The target was RNA 2',3'-cyclic phosphodiesterase from Gammaproteobacteria, possibly a single domain of it. Its site spanned several strands and neighbouring loops, mixing hydrophobic side chains with many arginines.

Target sequence: MSQGDRETGEPFKRLFFAVDCTPTQRRAIAQWRSELGMDNGRPVPSANFHLTLMFLGTAGTAQLPAILAAAAGVKVPGEPLTVELDRLEVWRRAKALVLAPSQTPVALRQLVYALQQALLPLGFAEAPREYRPHLTLFRDFHGPVPEALEAAQFSLRARHFTLFESRRGRYWPLAHWPLHRD

Starting binder, a 93-residue helical minibinder: NEFLEELEELFEKYGDNEELRKLFRKAYKLFKELEKSGFFKGSNGPIRRKDFKVMKFYIKKLKKALKNGKYEKAIDYLYKLIDILEDMFLYAQ

The two are predicted to dock like this:
């Protein structure tokens, strides 16, 4: 039902689920990135560093309560996730320079799958490609993978997953859920 | 291509405004690159169908805002279009 969108003003939101970085991790990654010496592409603001779990694209604002309810029922690993970002990659079609794991944790794949299944009845189909975890360093990036003086090695430790709204280059947390049990 | 024709028409009519011109060029470039890469070939899944529906909605709003001289709203709608197009690049991998 789309009538609520017209009545509330902002009929659509750009949404995604992600795990966030701590302030210390943001600073470490941003400093490491600056040492690459790149003047290519558009750097992602360090405040926006994240690892996407599931991109929803455009959702009706009226769908938000159902999305939140679905996320609350997702089976979580029961402990914090650690993702080792140890590869620097250029994704040419995406025009992105990214950090990625050489090894994707099983718990991360399971969480992403559970999210996809929970959101499927709401009209958010699974992506046609296998999930590729990454943290974007630059958008609109052109050229080869830069040579890093120091190898990439960042341990992303996540205790929650978060639903974000993407709006004009800023990410606004709407809700979060723990990955662990107390 | 309806979206490219719409963008070209709007750029020709309103491209004297510097900020609008920059945004029209960016939206046009992104759309052309997606088209060149074959992104629009074949059937579209539910997420992509929703994105196209929303792009049509914002183009309609953009045209109305420009016709009425509401340039700040037009800029907002162009940013929303650009956001959709940029995300298509990232998640087309």
């Amino acid at each position: 039902m789309s009538q609520g969108d017209r009545e509330t003003g902002e009929p659509f939101k750009r949404l995604f689920f992600a795990v966030d970085c701590t302030p210390t991790q943001r600073r470490a990654i941003a400093q490491w990135r600056s040492e690459l010496g790149m003047d290519n592409g558009r750097p992602v603001p360090s405040a926006n560093f994240h690892l996407t779990l599931m991109f929803l694209g455009t959702a009706g604002t009226a769908q938000l309560p159902a999305i939140l309810a679905a996320a609350a029922g997702v089976k979580v690993p029961g402990e914090p996730l650690t993702v080792e970002l140890d590869r620097l990659e250029v994704w040419r079609r995406a025009k992105a320079l990214v950090l990625a794991p050489s090894q994707t944790p099983v718990a991360l794949r399971q969480l992403v799958y559970a999210l996809q299944q929970a959101l499927l009845p709401l009209g958010f189909a699974e992506a046609p490609r296998e999930y590729r975890p990454h943290l974007t360093l630059f958008r609109d990036f052109h050229g080869p993978v830069p040579e890093a003086l120091e190898a990439a090695q960042f341990s992303l430790r996540a205790r929650h997953f978060t639903l974000f709204e993407s709006r004009r280059g800023r990410y606004w947390p709407l809700a979060h859920w723990p990955l662990h049990r107390d | 291509n309806e979206f490219l024709e719409e963008l070209e028409e709007l750029f020709e009519k309103y491209g004297d405004n510097e900020e609008l011109r920059k945004l029209f060029r960016k939206a046009y470039k992104l759309f052309k690159e997606l088209e060149k890469s074959g992104f629009f070939k074949g059937s579209n899944g539910p997420i992509r169908r929703k994105d196209f529906k929303v792009m049509k909605f914002y183009i309609k709003k953009l045209k109305k805002a420009l016709k009425n001289g509401k340039y700040e709203k037009a800029i907002d709608y162009l940013y929303k279009l650009i956001d959709i197009l940029e995300d298509m690049f990232l998640y087309a991998q």

All structures and binding outcomes here were computed, and none was measured. Each candidate carried one or more swaps in the binder and was compared with its parent, the best design up to that point.

The first candidate had leucine in place of Phe57, glutamine in place of Tyr79 and lysine in place of Glu86, and came out behind in the prediction. The original residues had touched, respectively, the target's Pro11 and Phe12, Arg168, and Arg42. Lysine might have repelled Arg42, but no reliable bound arrangement emerged to check this.

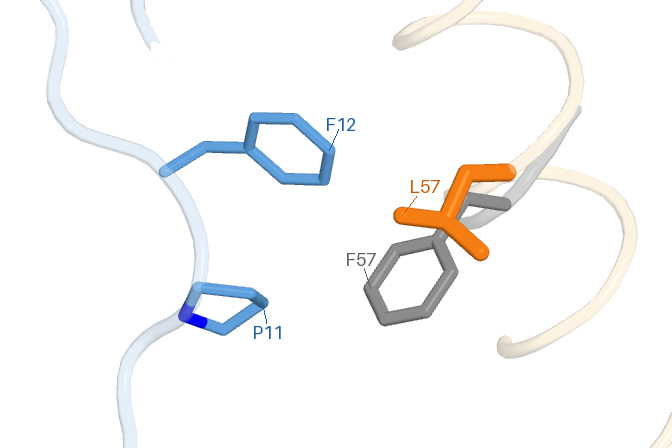
Leucine in place of Phe57 near target Pro11 and Phe12, with the old side chain gray, the new one orange and target residues blue. Dashes in these pictures mark polar contacts in a single prediction; only those that persist from model to model count as bonds in the text.

Tyrosine in place of Leu90, in the binder's fourth helix, came out ahead in the prediction. Leucine had only grazed the target, whereas tyrosine rested against its Arg139. A ring can lie along an arginine while its hydroxyl suits polar surroundings, which probably explained the gain. This became the parent.

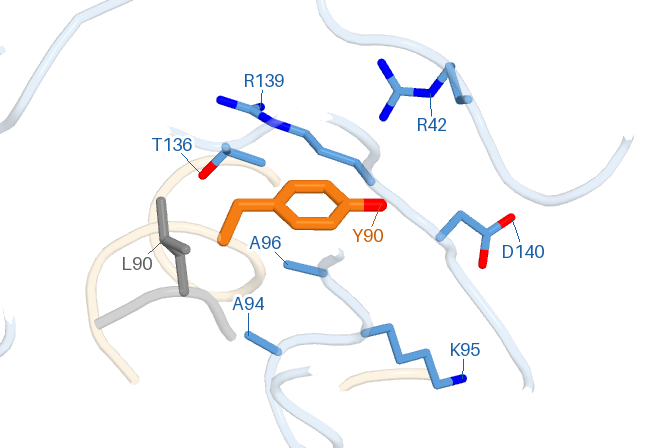
Tyrosine in place of Leu90, with target Arg42, Arg139 and Asp140.

With arginine in place of Lys53, aspartate in place of Lys80 and glutamate in place of Asp83, the next candidate fell behind in the prediction. Position 53 made no lasting contact either way. Position 80 traded a salt bridge with target Glu10 for one with Arg168, and Glu83 reached target Arg14. However, the binder shifted, and its Tyr58 left target Phe12. No single swap could be blamed.

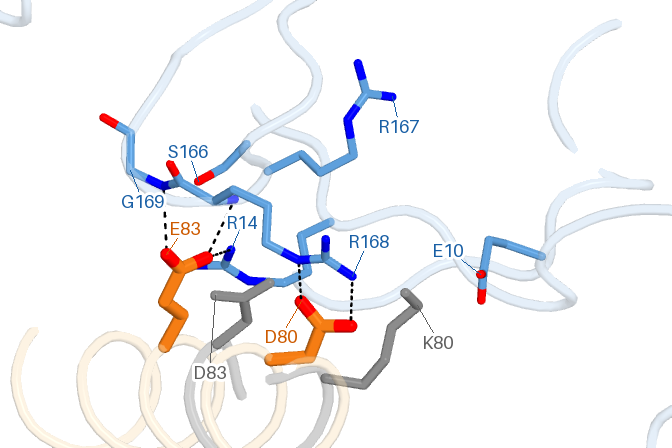
Glutamate in place of Asp83 and aspartate in place of Lys80, with target Glu10, Arg14 and Arg168.

Alanine in place of Asp51, asparagine in place of Lys70 and isoleucine in place of Leu81 together came out ahead in the prediction. Only Asp51, in the third helix, had held the target, through a salt bridge to Arg14 and hydrogen bonds to Thr58. Those disappeared, but the binder's Asp83 took up Arg14 and its Met88 met target Phe55. Asp51 thus appeared dispensable, though credit could not be divided. All three swaps were kept.

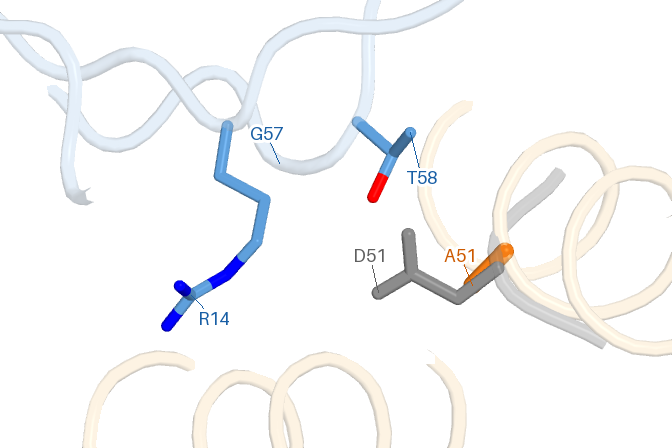
Alanine in place of Asp51, with target Arg14 and Thr58.

Isoleucine in place of Tyr79 with glutamate in place of Asp83 finished about level in the prediction. Neither residue at 79 held the target. Glu83 kept the bridge to target Arg14 and added a hydrogen bond to the Arg168 backbone, perhaps offset by the binder's Glu86 losing target Arg42. The parent stayed.

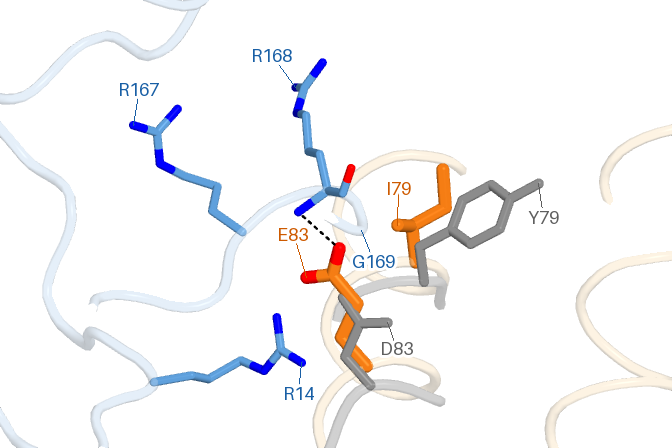
Glutamate in place of Asp83 and isoleucine in place of Tyr79, with target Arg14 and Arg168.

On its own, aspartate in place of Lys80 came out behind in the prediction. It again exchanged target Glu10 for Arg168. One salt bridge was evidently not worth the other, possibly because the new acid sat among the binder's own Asp76 and Asp83.

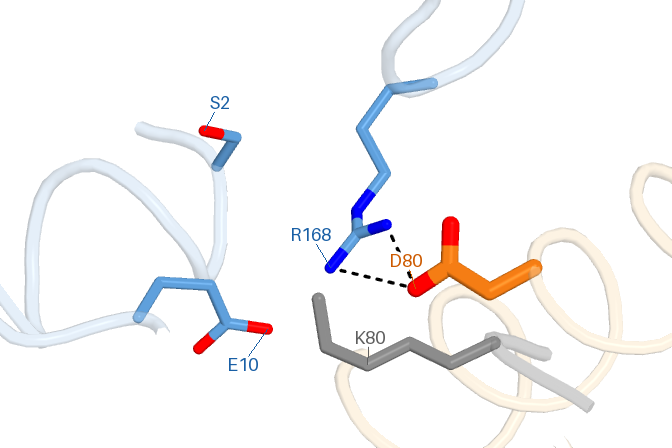
Aspartate in place of Lys80, with target Glu10 and Arg168.

Methionine in place of Tyr90 left the design far behind in the prediction. In this parent, tyrosine lay against target Arg139 and hydrogen-bonded to Asp140. Methionine, like the earlier leucine, merely brushed the area, suggesting that hydrophobic bulk could not replace a ring with a polar tip.

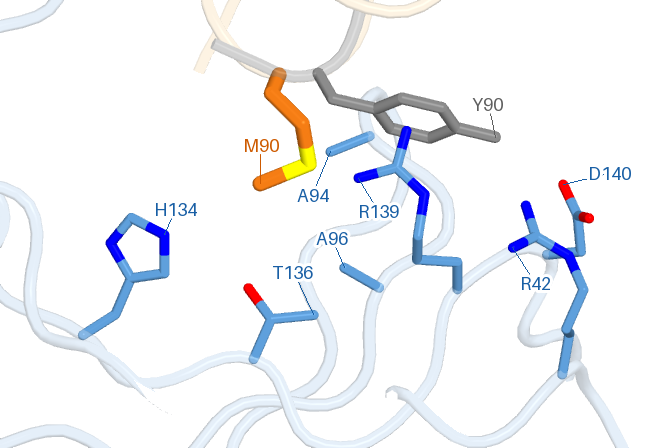
Methionine in place of Tyr90, with target Arg139 and Asp140.

Valine in place of Ile82 plus glutamate in place of Asp83 moved ahead in the prediction. Position 82 had no regular target contact before or after. The longer acid again spanned target Arg14 and the Arg168 backbone, and this time the binder's Tyr79 was present and settled against Arg168. That combination may have helped, although an indirect effect of valine remained possible. Both swaps carried forward.

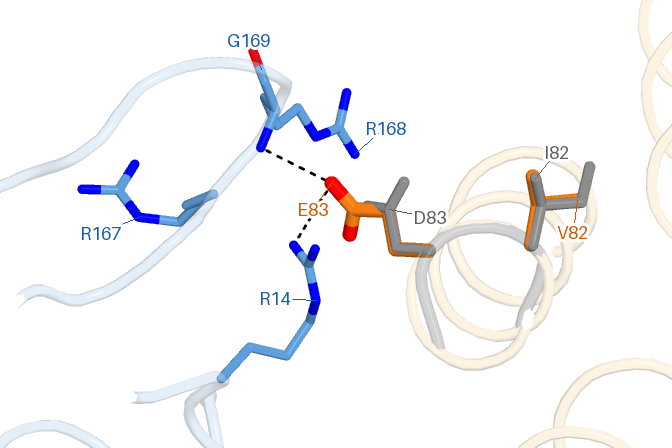
Glutamate in place of Asp83 and valine in place of Ile82, with target Arg14 and Arg168.

A candidate with asparagine in place of Gly45, tyrosine in place of Pro46 and asparagine in place of Lys80 came out ahead in the prediction. At the start of the third helix, proline had touched only target Ala125. Tyrosine nestled against target Met54, Leu56 and the loop from Phe124 to Pro128, hydrogen-bonded to the Phe55 backbone, and paired its own backbone with that of Glu126. The binder's Asn45 and Ile47 met target Pro128, and its Arg49 bonded to the same loop. Asn80 gave up target Glu10 but hydrogen-bonded to Arg168, removing a like-charge pairing. Tyr46 looked the likeliest contributor, without being tested alone, and all three swaps entered the parent.

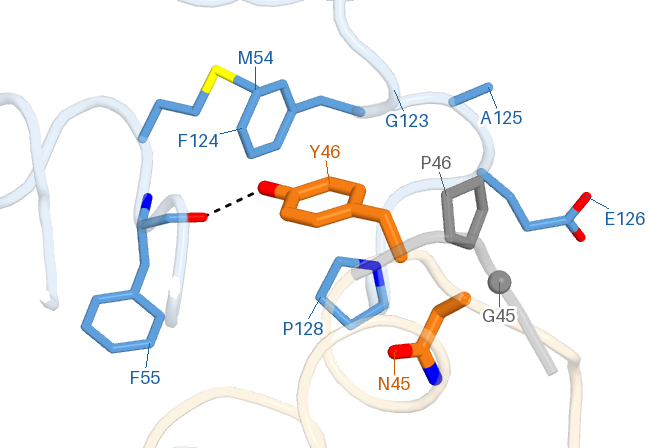
Tyrosine in place of Pro46 and asparagine in place of Gly45, with target Met54, Phe55, Phe124 and Pro128.

Tyrosine in place of Asn45, arginine in place of Tyr46 and methionine in place of Lys73 came out far behind in the prediction. Position 73 stayed clear of the target, while Tyr45 and Arg46 only skimmed its loop near Glu126. The binder's Ile47 and Arg49 lost that loop too. Apparently neither a neighbouring ring nor a long charged chain could stand in for Tyr46.

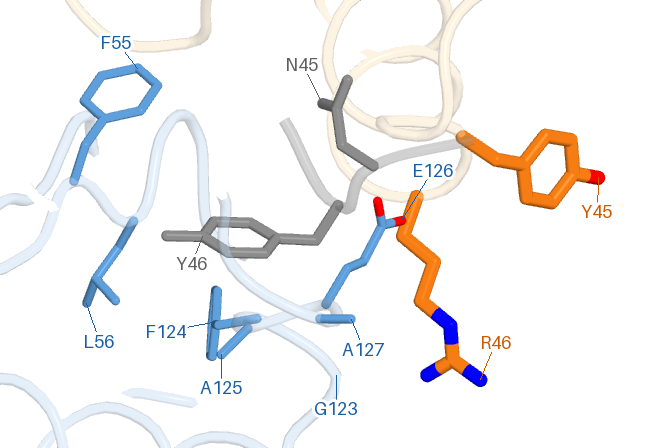
Arginine in place of Tyr46 and tyrosine in place of Asn45, with target Gly123, Phe124 and Glu126.

Serine in place of Glu33, isoleucine in place of Tyr46 and phenylalanine in place of Lys73 put the design far behind in the prediction. Ser33 lost a salt bridge to target Lys95, and Phe73 gained contact with Arg6. Ile46 touched only target Gly123 and Ala125, presumably lacking tyrosine's reach and hydroxyl.

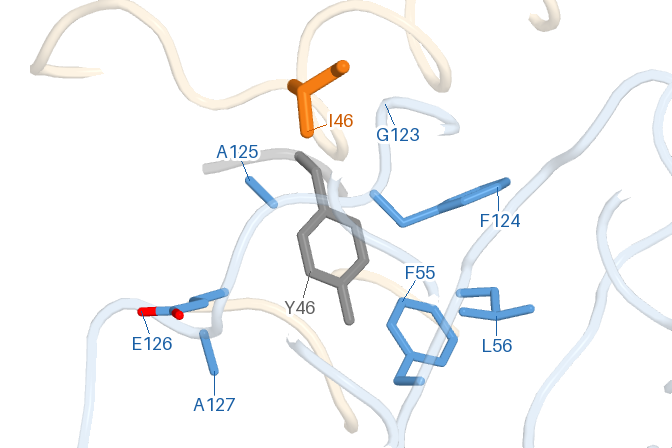
Isoleucine in place of Tyr46, with target Phe55, Gly123 and Ala125.

For serine in place of Tyr46, aspartate in place of Glu83 and histidine in place of Tyr91, the predicted result was far behind the parent. Ser46 managed just a hydrogen bond to the target's Ala125 backbone, so a hydroxyl without the ring seemed insufficient. Asp83 lost its salt bridge to target Arg168. His91 retained target Phe55 and Arg139 but lost the hydrogen bond to Arg129.

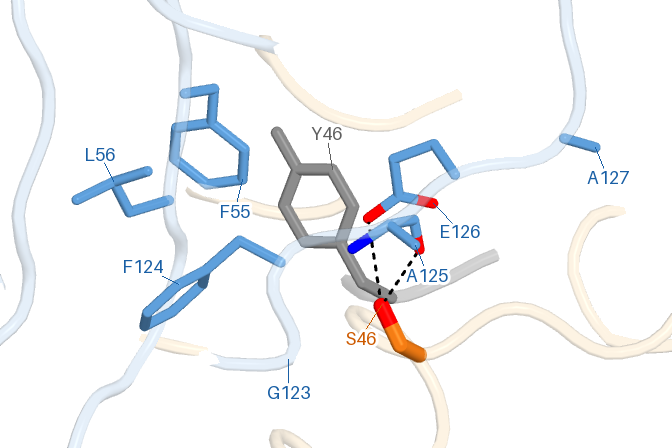
Serine in place of Tyr46, with target Phe55, Phe124 and Ala125.

Valine in place of Tyr46, glutamine in place of Tyr79 and aspartate in place of Glu83 came out behind in the prediction. Val46 hardly reached target Gly123, and both other positions let go of Arg168. The contacts did not explain why this setback was smaller than with the other replacements of Tyr46.

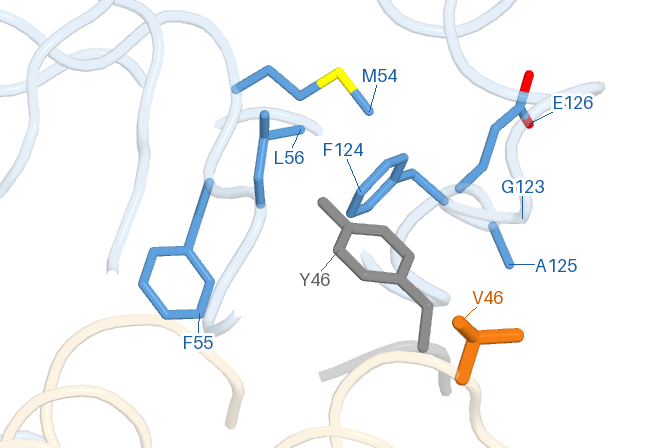
Valine in place of Tyr46, with target Met54, Phe55 and Gly123.

Tyrosine in place of Phe57, leucine in place of Asn80 and serine in place of Tyr91 landed far behind in the prediction. Tyr57 preserved the packing against target Pro11 and Phe12, making the other swaps likelier causes. Leu80 could not hydrogen-bond to target Arg168 through its side chain, and little Ser91 lost target Phe55 and Arg139, keeping only its backbone's bond to Arg129.

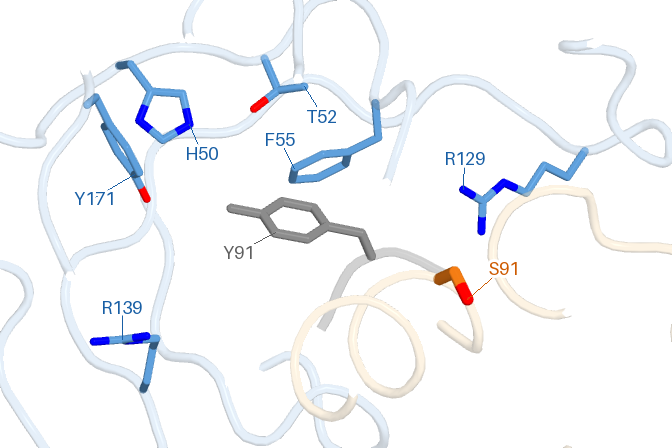
Serine in place of Tyr91, with target Phe55, Arg129 and Arg139.

With serine in place of Ile47, tyrosine in place of Lys73 and glutamate in place of Asp87, the candidate came out far behind in the prediction. Ile47 and Asp87 had both touched target Phe55, with Ile47 also on Pro128 and Asp87 bridging to Arg14, while Lys73 had no steady partner. The new complex could not be modelled with confidence, leaving the cause uncertain.

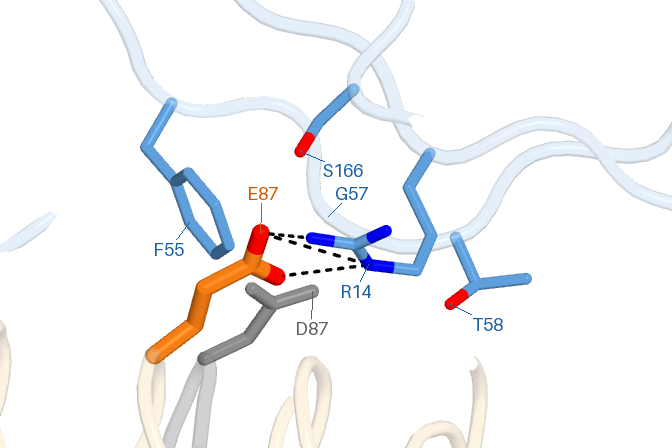
Glutamate in place of Asp87, with target Arg14 and Phe55.

The best design overall was the candidate that introduced Tyr46. It came out far ahead of the start in the prediction, with a confidently modelled interface, and carried the swaps to Asn45, Tyr46, Ala51, Asn70, Asn80, Ile81, Val82, Glu83 and Tyr90.

Final sequence: NEFLEELEELFEKYGDNEELRKLFRKAYKLFKELEKSGFFKGSNNYIRRKAFKVMKFYIKKLKKALKNGNYEKAIDYLYNIVEILEDMFYYAQ

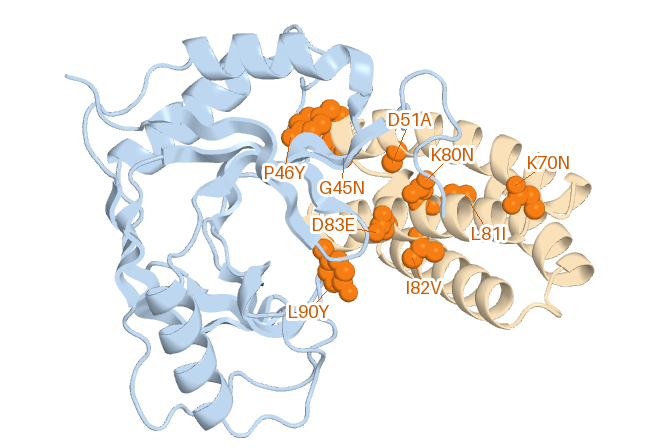
The whole final complex, with the target pale blue, the binder pale orange and side chains that differ from the start as orange spheres.

The predictions favored three binder tyrosines, each combining packing with hydrogen bonding: Tyr46 between target Met54 and the Phe124 loop, Tyr90 at Arg139 and Asp140, and Tyr91 at Phe55 and Arg139. Only position 90 was supported by single swaps. The favored design also met target Arg14 with the acids Glu83 and Asp87, and surrounded target Arg168 with Asp76, Tyr79, neutral Asn80 and Glu83. Its hydrophobic Ile47 covered target Phe55 and Pro128, while Val54, Phe57 and Tyr58 covered target Phe12. The predictions argued against leucine or methionine at binder position 90 and aspartate at 80 and, less certainly because the swaps came in groups, against giving up the tyrosine at 46 or 91.